# Nanobody mutations at the surface of a HicB family antitoxin

A methionine lay in the middle of the binding site, on a strand lined with hydrophobic residues, with a helix on one side and acidic loops nearby. The target was a HicB family antitoxin from a Pseudomonadota toxin-antitoxin system, possibly a single domain of it, and the binder was a nanobody. Every structure and outcome described here was computed from a model of the interface, and none was measured.

Target sequence: MSNTMTYRGYTASLTLDPEDKVIVGRVDDVDDIIMFHAENMVEFEANFHQIVDDYIVACQALGGMPEVPARSKLALP

Starting nanobody: DVQLVESGGGSVQAGGSLRLSCAASGKISDFHAIGWFRQAPGKEREGVAAGLTTGRFPYYADSVKGRFTVSLDNAENTVYLQMNSLKPEDTALYYCAASRAPAGVLFLPQFYDYWGQGTQVTVSS

Modelled complex:
């Protein structure tokens, strides 16, 4: 099983932090530093989905487009 | 209500140092993200240094890497920003910000719910 998750075209990497006993996630291949954490995988996935949804909304509210990883841009027809 | 209060700002000559403090009225460990932002006159507020409270890996803007250091003192409910080798372009109003959400975009101000009043840093040449 890879240490990544994908949602709405964003991929996140997972890292265990054994000292704090949390799972830390960061969205890959974007300049914005999008991070989240959780104590288990169910919460981790939920937090990942929520931050991606919130990021897209925040970018749209500012009149811009959300940053999209380069590999996701090639999926347009 | 959680309150954040910055202190330690002031005037200093280029090359000098200042240490900013951000005292929280609640437990800092109840926040998931802490950040320092700054705003110079006529410019947008920009992230300086930020990180997850549980991750222990602060991120820095390229313009301040190697000169600024963030530290967190959970016992004192205080976040510090040590600013060394200050330059005139560091002149700004500096804000401490925090979020209780377990997720965020570290350098986007809209992802922070709690803000201090700001402390002025002025660096003369």
């Amino acid at each position: 099983m890879s240490n990544t998750m994908t949602y709405r075209g964003y991929t996140a990497s997972l890292t265990l932090d054994p000292e704090d006993k949390v799972i830390v996630g960061r969205v890959d291949d974007v300049d914005d530093i999008i991070m989240f954490h959780a104590e288990n995988m169910v919460e981790f996935e939920a937090n990942f989905h929520q931050i991606v949804d919130d990021y897209i909304v925040a970018c749209q509210a500012l009149g811009g487009m959300p940053e999209v990883p380069a590999r996701s841009k090639l999926a347009l027809p | 209500d959680v309150q954040l209060v910055e202190s330690g700002g002031g005037s200093v000559q280029a090359g000098g140092s200042l240490r900013l403090s951000c005292a929280a009225s609640g437990k800092i460990s109840d926040f998931h993200a802490i950040g320092w932002f700054r705003q110079a006159p006529g410019k947008e507020r920009e992230g300086v240094a930020a990180g997850l409270t549980t991750g222990r890996f602060p991120y820095y803007a390229d313009s301040v890497k190697g000169r600024f250091t963030v530290s967190l003192d959970n016992a004192e409910n205080t976040v510090y920003l040590q600013m060394n080798s200050l330059k005139p372009e560091d002149t700004a109003l500096y804000y401490c910000a925090a979020s209780r959400a377990p997720a965020g975009v570290l350098f986007l101000p809209q992802f922070y719910d709690y803000w201090g009043q700001g402390t002025q840093v002025t660096v003369s040449s």

Residues are numbered sequentially along each chain, without an antibody numbering scheme. All mutations were in the nanobody's binding loops, CDR1, CDR2 and CDR3, and each variant was made from the best design so far and compared with it.

## 1. T54L and R56A

Making T54L and R56A in CDR2 left the ranking about the same. Thr54 had only grazed the target, whereas leucine rested against the target's Asp20 and Val22. Alanine gave up Arg56's salt bridges to target Glu19 and Asp20, while the backbone of binder Gly55 gained a hydrogen bond to Asp20. Gains and losses may have cancelled, and neither mutation was kept.

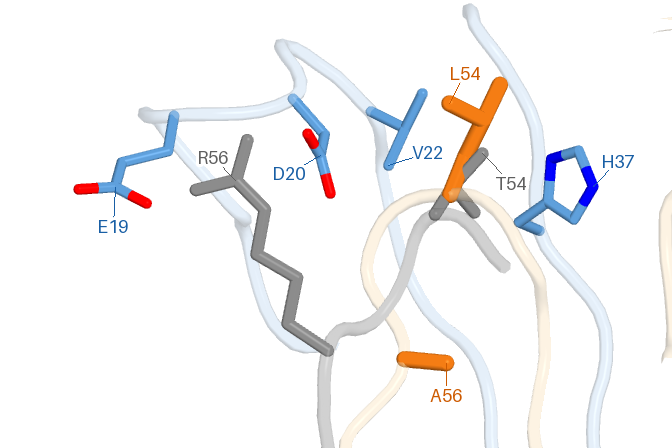
T54L and R56A near target Glu19, Asp20, Val22 and His37, with old side chains gray, new ones orange and target residues blue. These views use one predicted model apiece and draw its polar contacts as dashes; the text follows the consensus of the predictions, so the two can differ.

## 2. P102N and A103M

The CDR3 mutations P102N and A103M gave a predicted loss. Asparagine preserved Pro102's backbone hydrogen bond to target His37 and added bonds to His37 and Glu43, but left Asn47. Methionine extended Ala103's contacts with target Phe36 and Ile51 to Asn47 and Gln50. The added contacts did not explain the loss, although giving up proline's rigidity may have contributed.

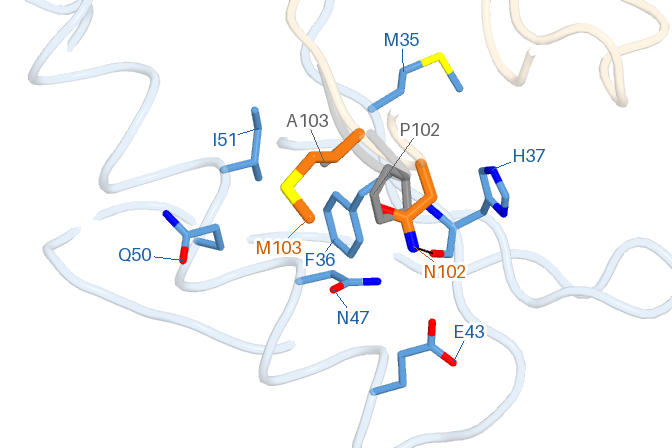
P102N and A103M beside target Phe36, His37, Glu43, Asn47, Gln50 and Ile51.

## 3. P102V and L108S

With P102V and L108S in CDR3, the design ranked lower. Valine reproduced proline's contacts with target His37 and Asn47, but the small, polar serine lost Leu108's contact with target Tyr55. Either that lost packing or a more flexible loop could have been responsible.

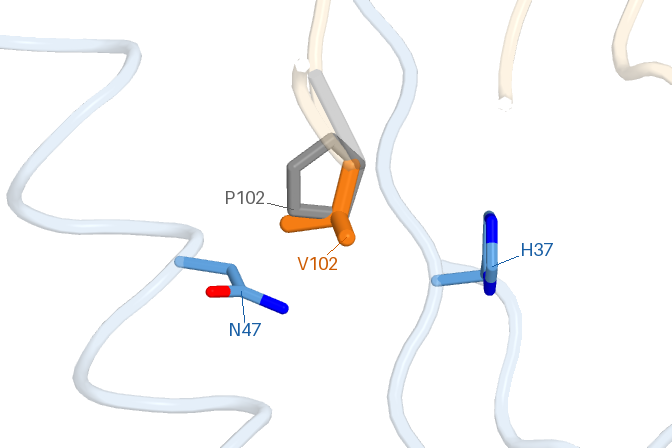
P102V next to target His37 and Asn47.

## 4. G55F and L106F

Combining G55F in CDR2 with L106F in CDR3 was computed to be unfavorable. Neither glycine nor phenylalanine at binder position 55 made lasting contact with the target. Phe106, like leucine, formed a backbone hydrogen bond with target Ile33 and lay against Ile33 and Met35, and binder Gln110 newly reached target Ala58. These contacts offered no clear reason for the drop.

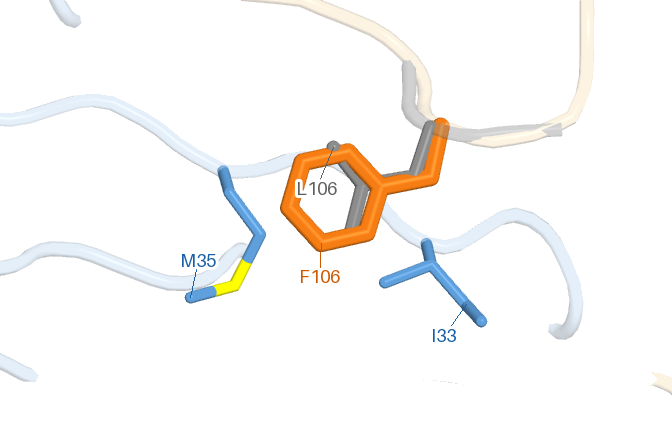
L106F against target Ile33 and Met35.

## 5. Y59D

Y59D in CDR2 produced a large predicted loss. Tyr59 had hydrogen-bonded to target Arg26 and covered Arg26, Ile33 and Met35, of which aspartate touched only Ile33. Binder Phe111 also lost its hold on the target helix at Ile51, Asp54 and Ala58. A short, charged side chain was probably a poor substitute for a ring on this largely hydrophobic patch, even with an arginine nearby.

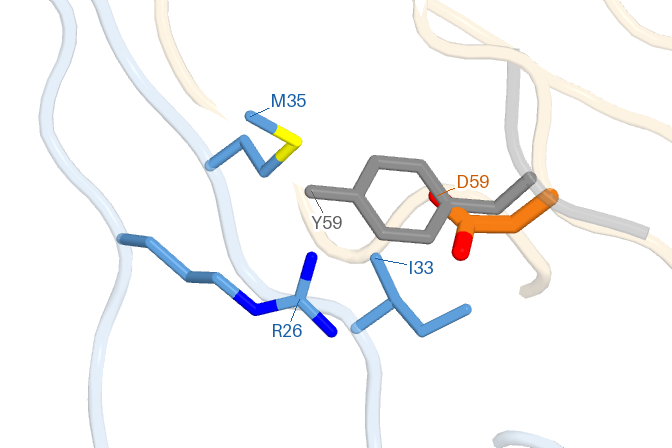
Y59D beside target Arg26, Ile33 and Met35.

## 6. L52V and F107W

The variant carrying L52V in CDR2 and F107W in CDR3 ranked far lower. Leu52 had leaned on target Met35 and His37, and Phe107 on Ile33. The variant could not be placed reliably on the target, so there were no new contacts to interpret, and neither the shorter valine nor the bulkier tryptophan could be singled out.

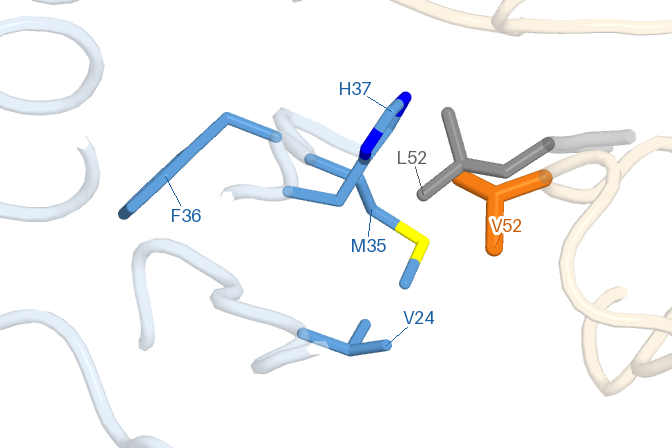
L52V near target Val24, Met35, Phe36 and His37.

## 7. R56H and L108Q

R56H in CDR2 and L108Q in CDR3 brought essentially no predicted change. Histidine traded Arg56's salt bridges with target Glu19 and Asp20 for a hydrogen bond to Asp17. Glutamine traded Leu108's contact with target Tyr55 for a hydrogen bond to Asp32. Both positions seemed able to take polar partners, but the starting design stayed in place.

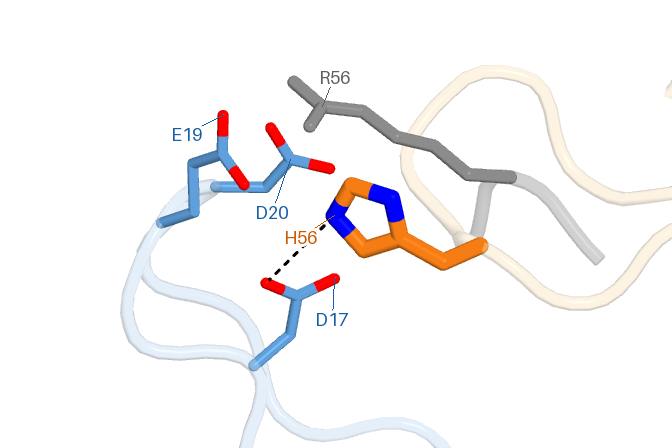
R56H among target Asp17, Glu19 and Asp20.

## 8. H32Y

H32Y in CDR1 was predicted to destabilize the complex. Binder His32 had both touched and hydrogen-bonded to target His37. Tyrosine still touched it but bonded instead to the backbone of target Phe36, and binder Leu106 slipped off target Met35. The larger ring may have fitted this spot less well.

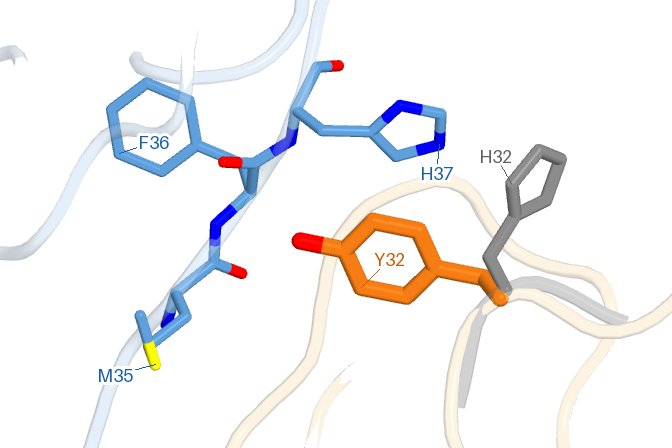
H32Y beside target Met35, Phe36 and His37.

## 9. H32K

At the same position, H32K ranked lower. Lysine stayed against target His37 without hydrogen-bonding to it. Tyrosine had lost that bond too, suggesting that histidine's compact shape and hydrogen-bonding geometry suited this neighbor better than either replacement.

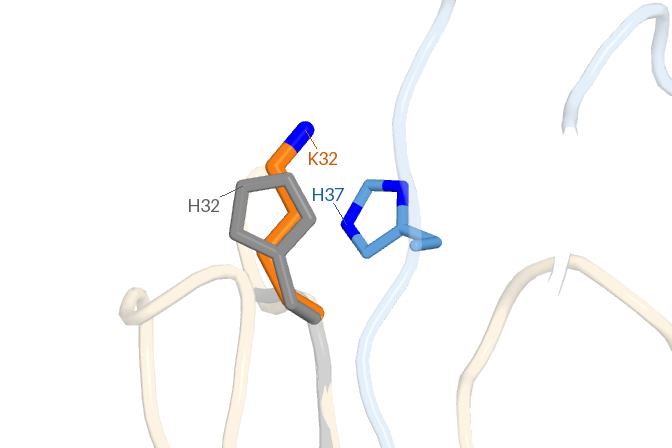
H32K next to target His37.

## 10. L52T and L108R

Introducing L52T in CDR2 and L108R in CDR3 gave a predicted gain. Threonine retained Leu52's contact with target Met35 but released His37. Arginine left target Tyr55 to lie against Asp32 and form a salt bridge with it. Pairing opposite charges was a plausible source of the gain, although the mutations were not tested separately. Both were carried forward in the new best design so far.

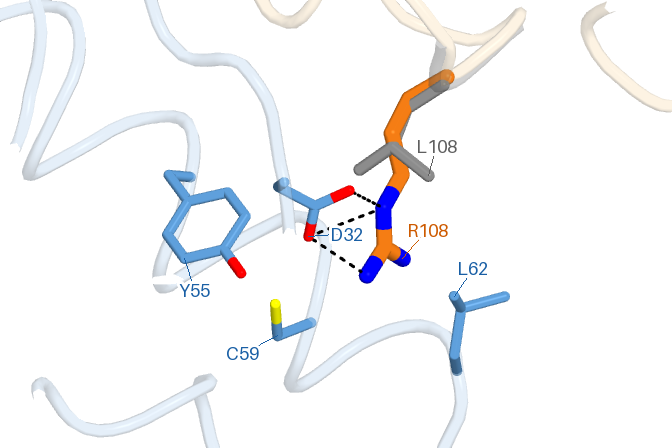
L108R near target Asp32, Tyr55, Cys59 and Leu62.

## 11. R56V

R56V in CDR2 made no appreciable difference to the ranking and was not kept. In the best design so far, Arg56 formed a salt bridge with target Asp17, whereas valine found no stable partner. As with alanine and histidine earlier, the charge seemed dispensable, perhaps because water competes well for salt bridges at the rim of an interface.

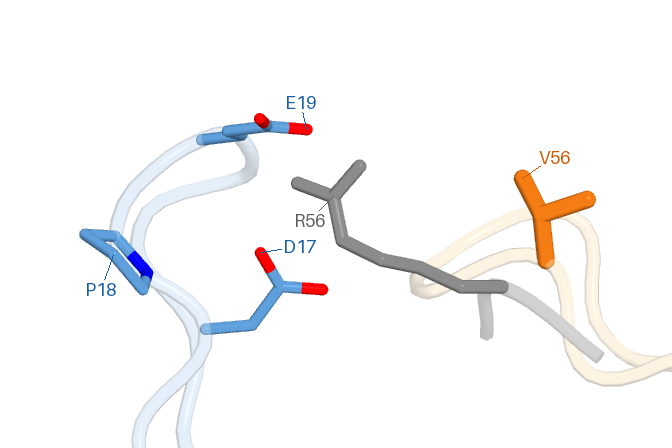
R56V beside target Asp17, Pro18 and Glu19.

## 12. Y59F and G104I

Together, Y59F in CDR2 and G104I in CDR3 were predicted to stabilize the complex. Tyr59 had been touching target Arg26 and Ile33. Phenylalanine gave up the hydrogen bond to Arg26 and settled on Ile33 and Met35. Isoleucine kept Gly104's backbone hydrogen bond to target Met35, while binder Val105 gained contact with target Ile51, and binder Phe107 with Ile33.

The ring may have mattered more than its hydroxyl, and a beta-branched residue may have steadied CDR3 in a strand-like shape, but the credit could not be divided. Both mutations joined the best design so far.

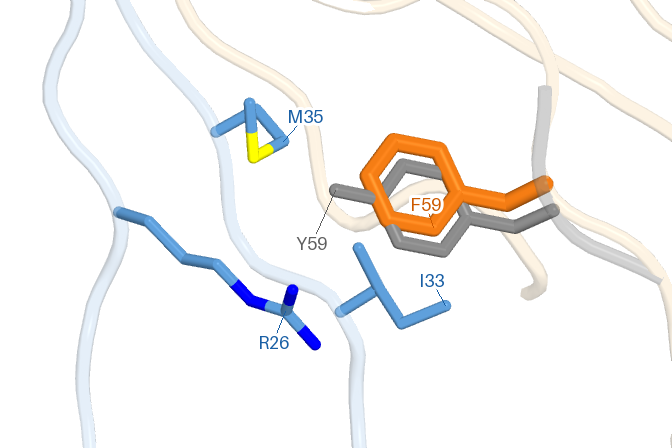
Y59F against target Arg26, Ile33 and Met35.

## 13. T52S and I104F

T52S in CDR2 with I104F in CDR3 was computed to be unfavorable. Serine left Thr52's partner, target Met35, to touch and hydrogen-bond to His37. Phe104 kept the backbone bond to Met35 and added side-chain contacts with Met35 and His37, and binder Leu106 regained Met35. The contacts alone did not account for the result, though both mutations removed beta-branching that may have supported the loops.

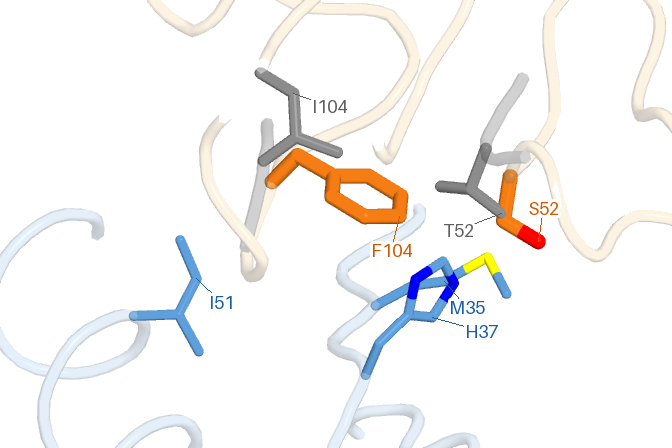
T52S and I104F near target Met35, His37 and Ile51.

## 14. F111M

F111M in CDR3 ranked far lower. Phe111 had lain across Ile51, Asp54 and Ala58 on the target helix, but methionine only brushed Ile51. Binder Thr52 also lost target Met35. Hydrophobicity alone was apparently insufficient here, since a flexible chain lacks the broad face of a ring.

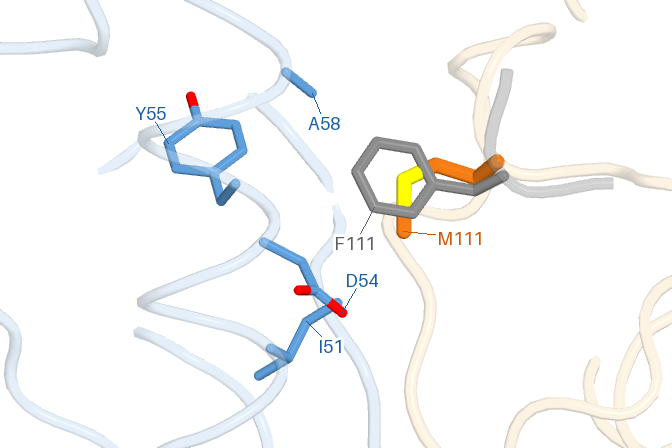
F111M facing target Ile51, Asp54, Tyr55 and Ala58.

## 15. F111Q

For F111Q, the predicted loss was large. Glutamine scarcely reached target Ile51 and abandoned Asp54 and Ala58. Binder Val105 lost Ile51, and a new contact between binder Phe57 and target Val24 did not compensate. With polar and nonpolar replacements both faring poorly, the ring's shape was the likely requirement.

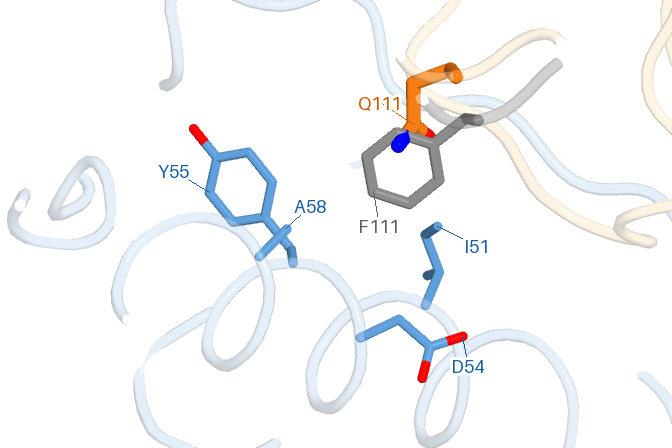
F111Q facing target Ile51, Asp54, Tyr55 and Ala58.

## 16. V105M

V105M in CDR3 was predicted to destabilize the complex strongly. Val105 had nestled among target Asp32, Ile34, Ile51 and Tyr55, and methionine kept all but Asp32. Elsewhere, binder Thr52, Phe107 and Arg108 lost packing against target Met35, Ile33 and Asp32, respectively, while binder Arg56 gained it with Asp17 and Leu106 with Met35. The scattered changes suggested that the longer side chain shifted the nanobody's seating.

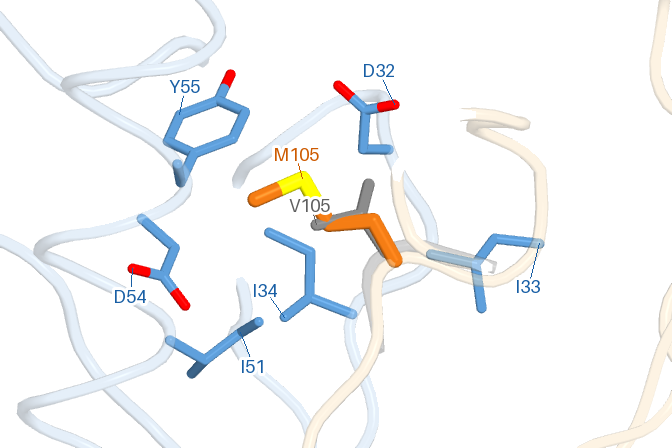
V105M among target Asp32, Ile33, Ile34, Ile51, Asp54 and Tyr55.

## 17. A103G and V105L

Pairing A103G and V105L in CDR3 led to a large predicted loss. Ala103 had touched target Phe36 and Ile51, and Val105 had filled the neighboring space between strand and helix. No trustworthy binding arrangement emerged for this variant. Glycine might have loosened the loop, or leucine might have crowded valine's niche.

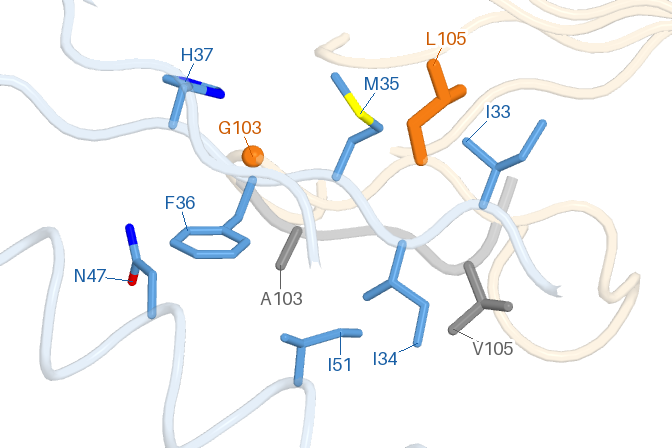
A103G and V105L, laid onto the earlier design's pose, near target Ile33, Ile34, Met35, Phe36, His37, Asn47 and Ile51.

## 18. V105D and L106V

V105D and L106V in CDR3 were computed to be highly unfavorable. Aspartate still touched target Asp32 and Ile34 but lost Ile51 and Tyr55, and it brought a negative charge close to that of Asp32. Val106 preserved leucine's backbone bond and contact with target Ile33. Binder Arg108 no longer rested against Asp32, and Phe111 lost target Ala58. Repulsion and lost hydrophobic packing made aspartate the likelier cause.

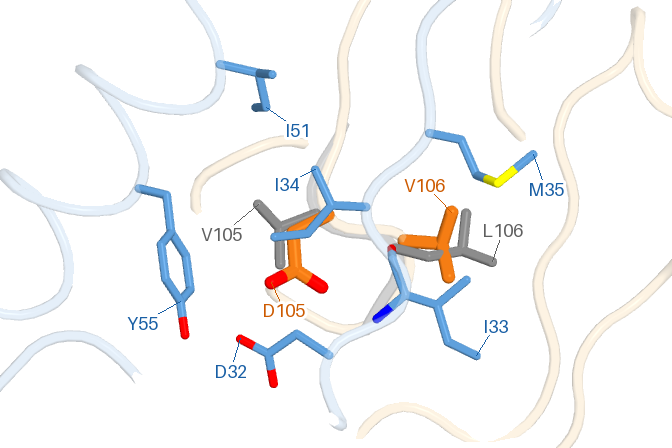
V105D and L106V beside target Asp32, Ile33, Ile34, Met35, Ile51 and Tyr55.

## 19. T54Y

T54Y in CDR2 ranked higher and was kept. Binder Thr54 had been hydrogen-bonding to target His37. Tyrosine spread across target Val24, Met35, Phe36 and His37 and hydrogen-bonded to the backbone of Met35 and Phe36, although binder Phe107 lost target Ile33. The gain probably came from a ring that covered nonpolar surface while its hydroxyl satisfied the strand's backbone.

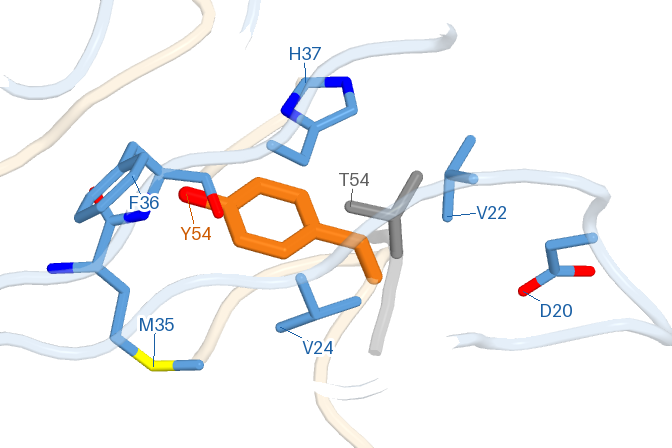
T54Y near target Asp20, Val22, Val24, Met35, Phe36 and His37.

## What the predictions favored

The best design overall carried L52T, T54Y, Y59F, G104I and L108R. It ranked far higher than the start, and its interface was predicted with confidence.

Final nanobody: DVQLVESGGGSVQAGGSLRLSCAASGKISDFHAIGWFRQAPGKEREGVAAGTTYGRFPFYADSVKGRFTVSLDNAENTVYLQMNSLKPEDTALYYCAASRAPAIVLFRPQFYDYWGQGTQVTVSS

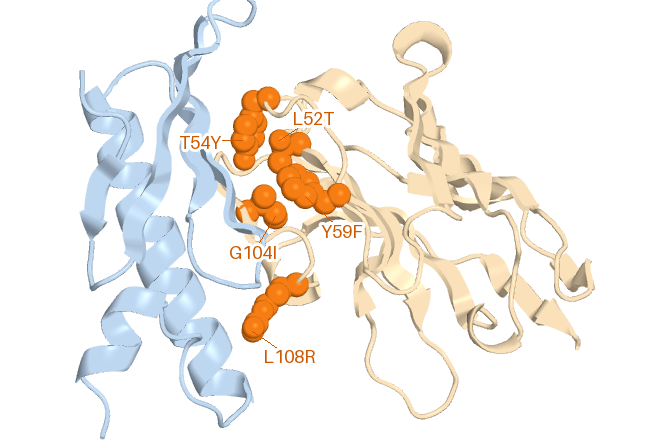
The whole final complex, with the target pale blue, the nanobody pale orange and side chains that differ from the start as orange spheres.

The predictions favored a CDR3 running along the target strand, with the backbones of binder Pro102, Ile104 and Leu106 bonded to target His37, Met35 and Ile33. Facing the helix, they favored compact Val105 and aromatic Phe111, with small Ala103 retained alongside. Over the strand, they favored rings at binder positions 54 and 59, with tyrosine at 54 also bonding to the target backbone. Histidine was preferred at binder position 32. Thr52 against target Met35, Ile104, and Arg108 opposite target Asp32 each came from a favorable pair, so their individual worth remained uncertain. Binder position 56 tolerated varied side chains.

The changes to avoid, by these predictions, were aspartate at binder position 59 or 105, a longer side chain at 105, and loss of the ring at 111. Variants that replaced Pro102 also ranked lower, though always with a second mutation. Above all, the modelled target favored close hydrophobic fit around an intact backbone pairing.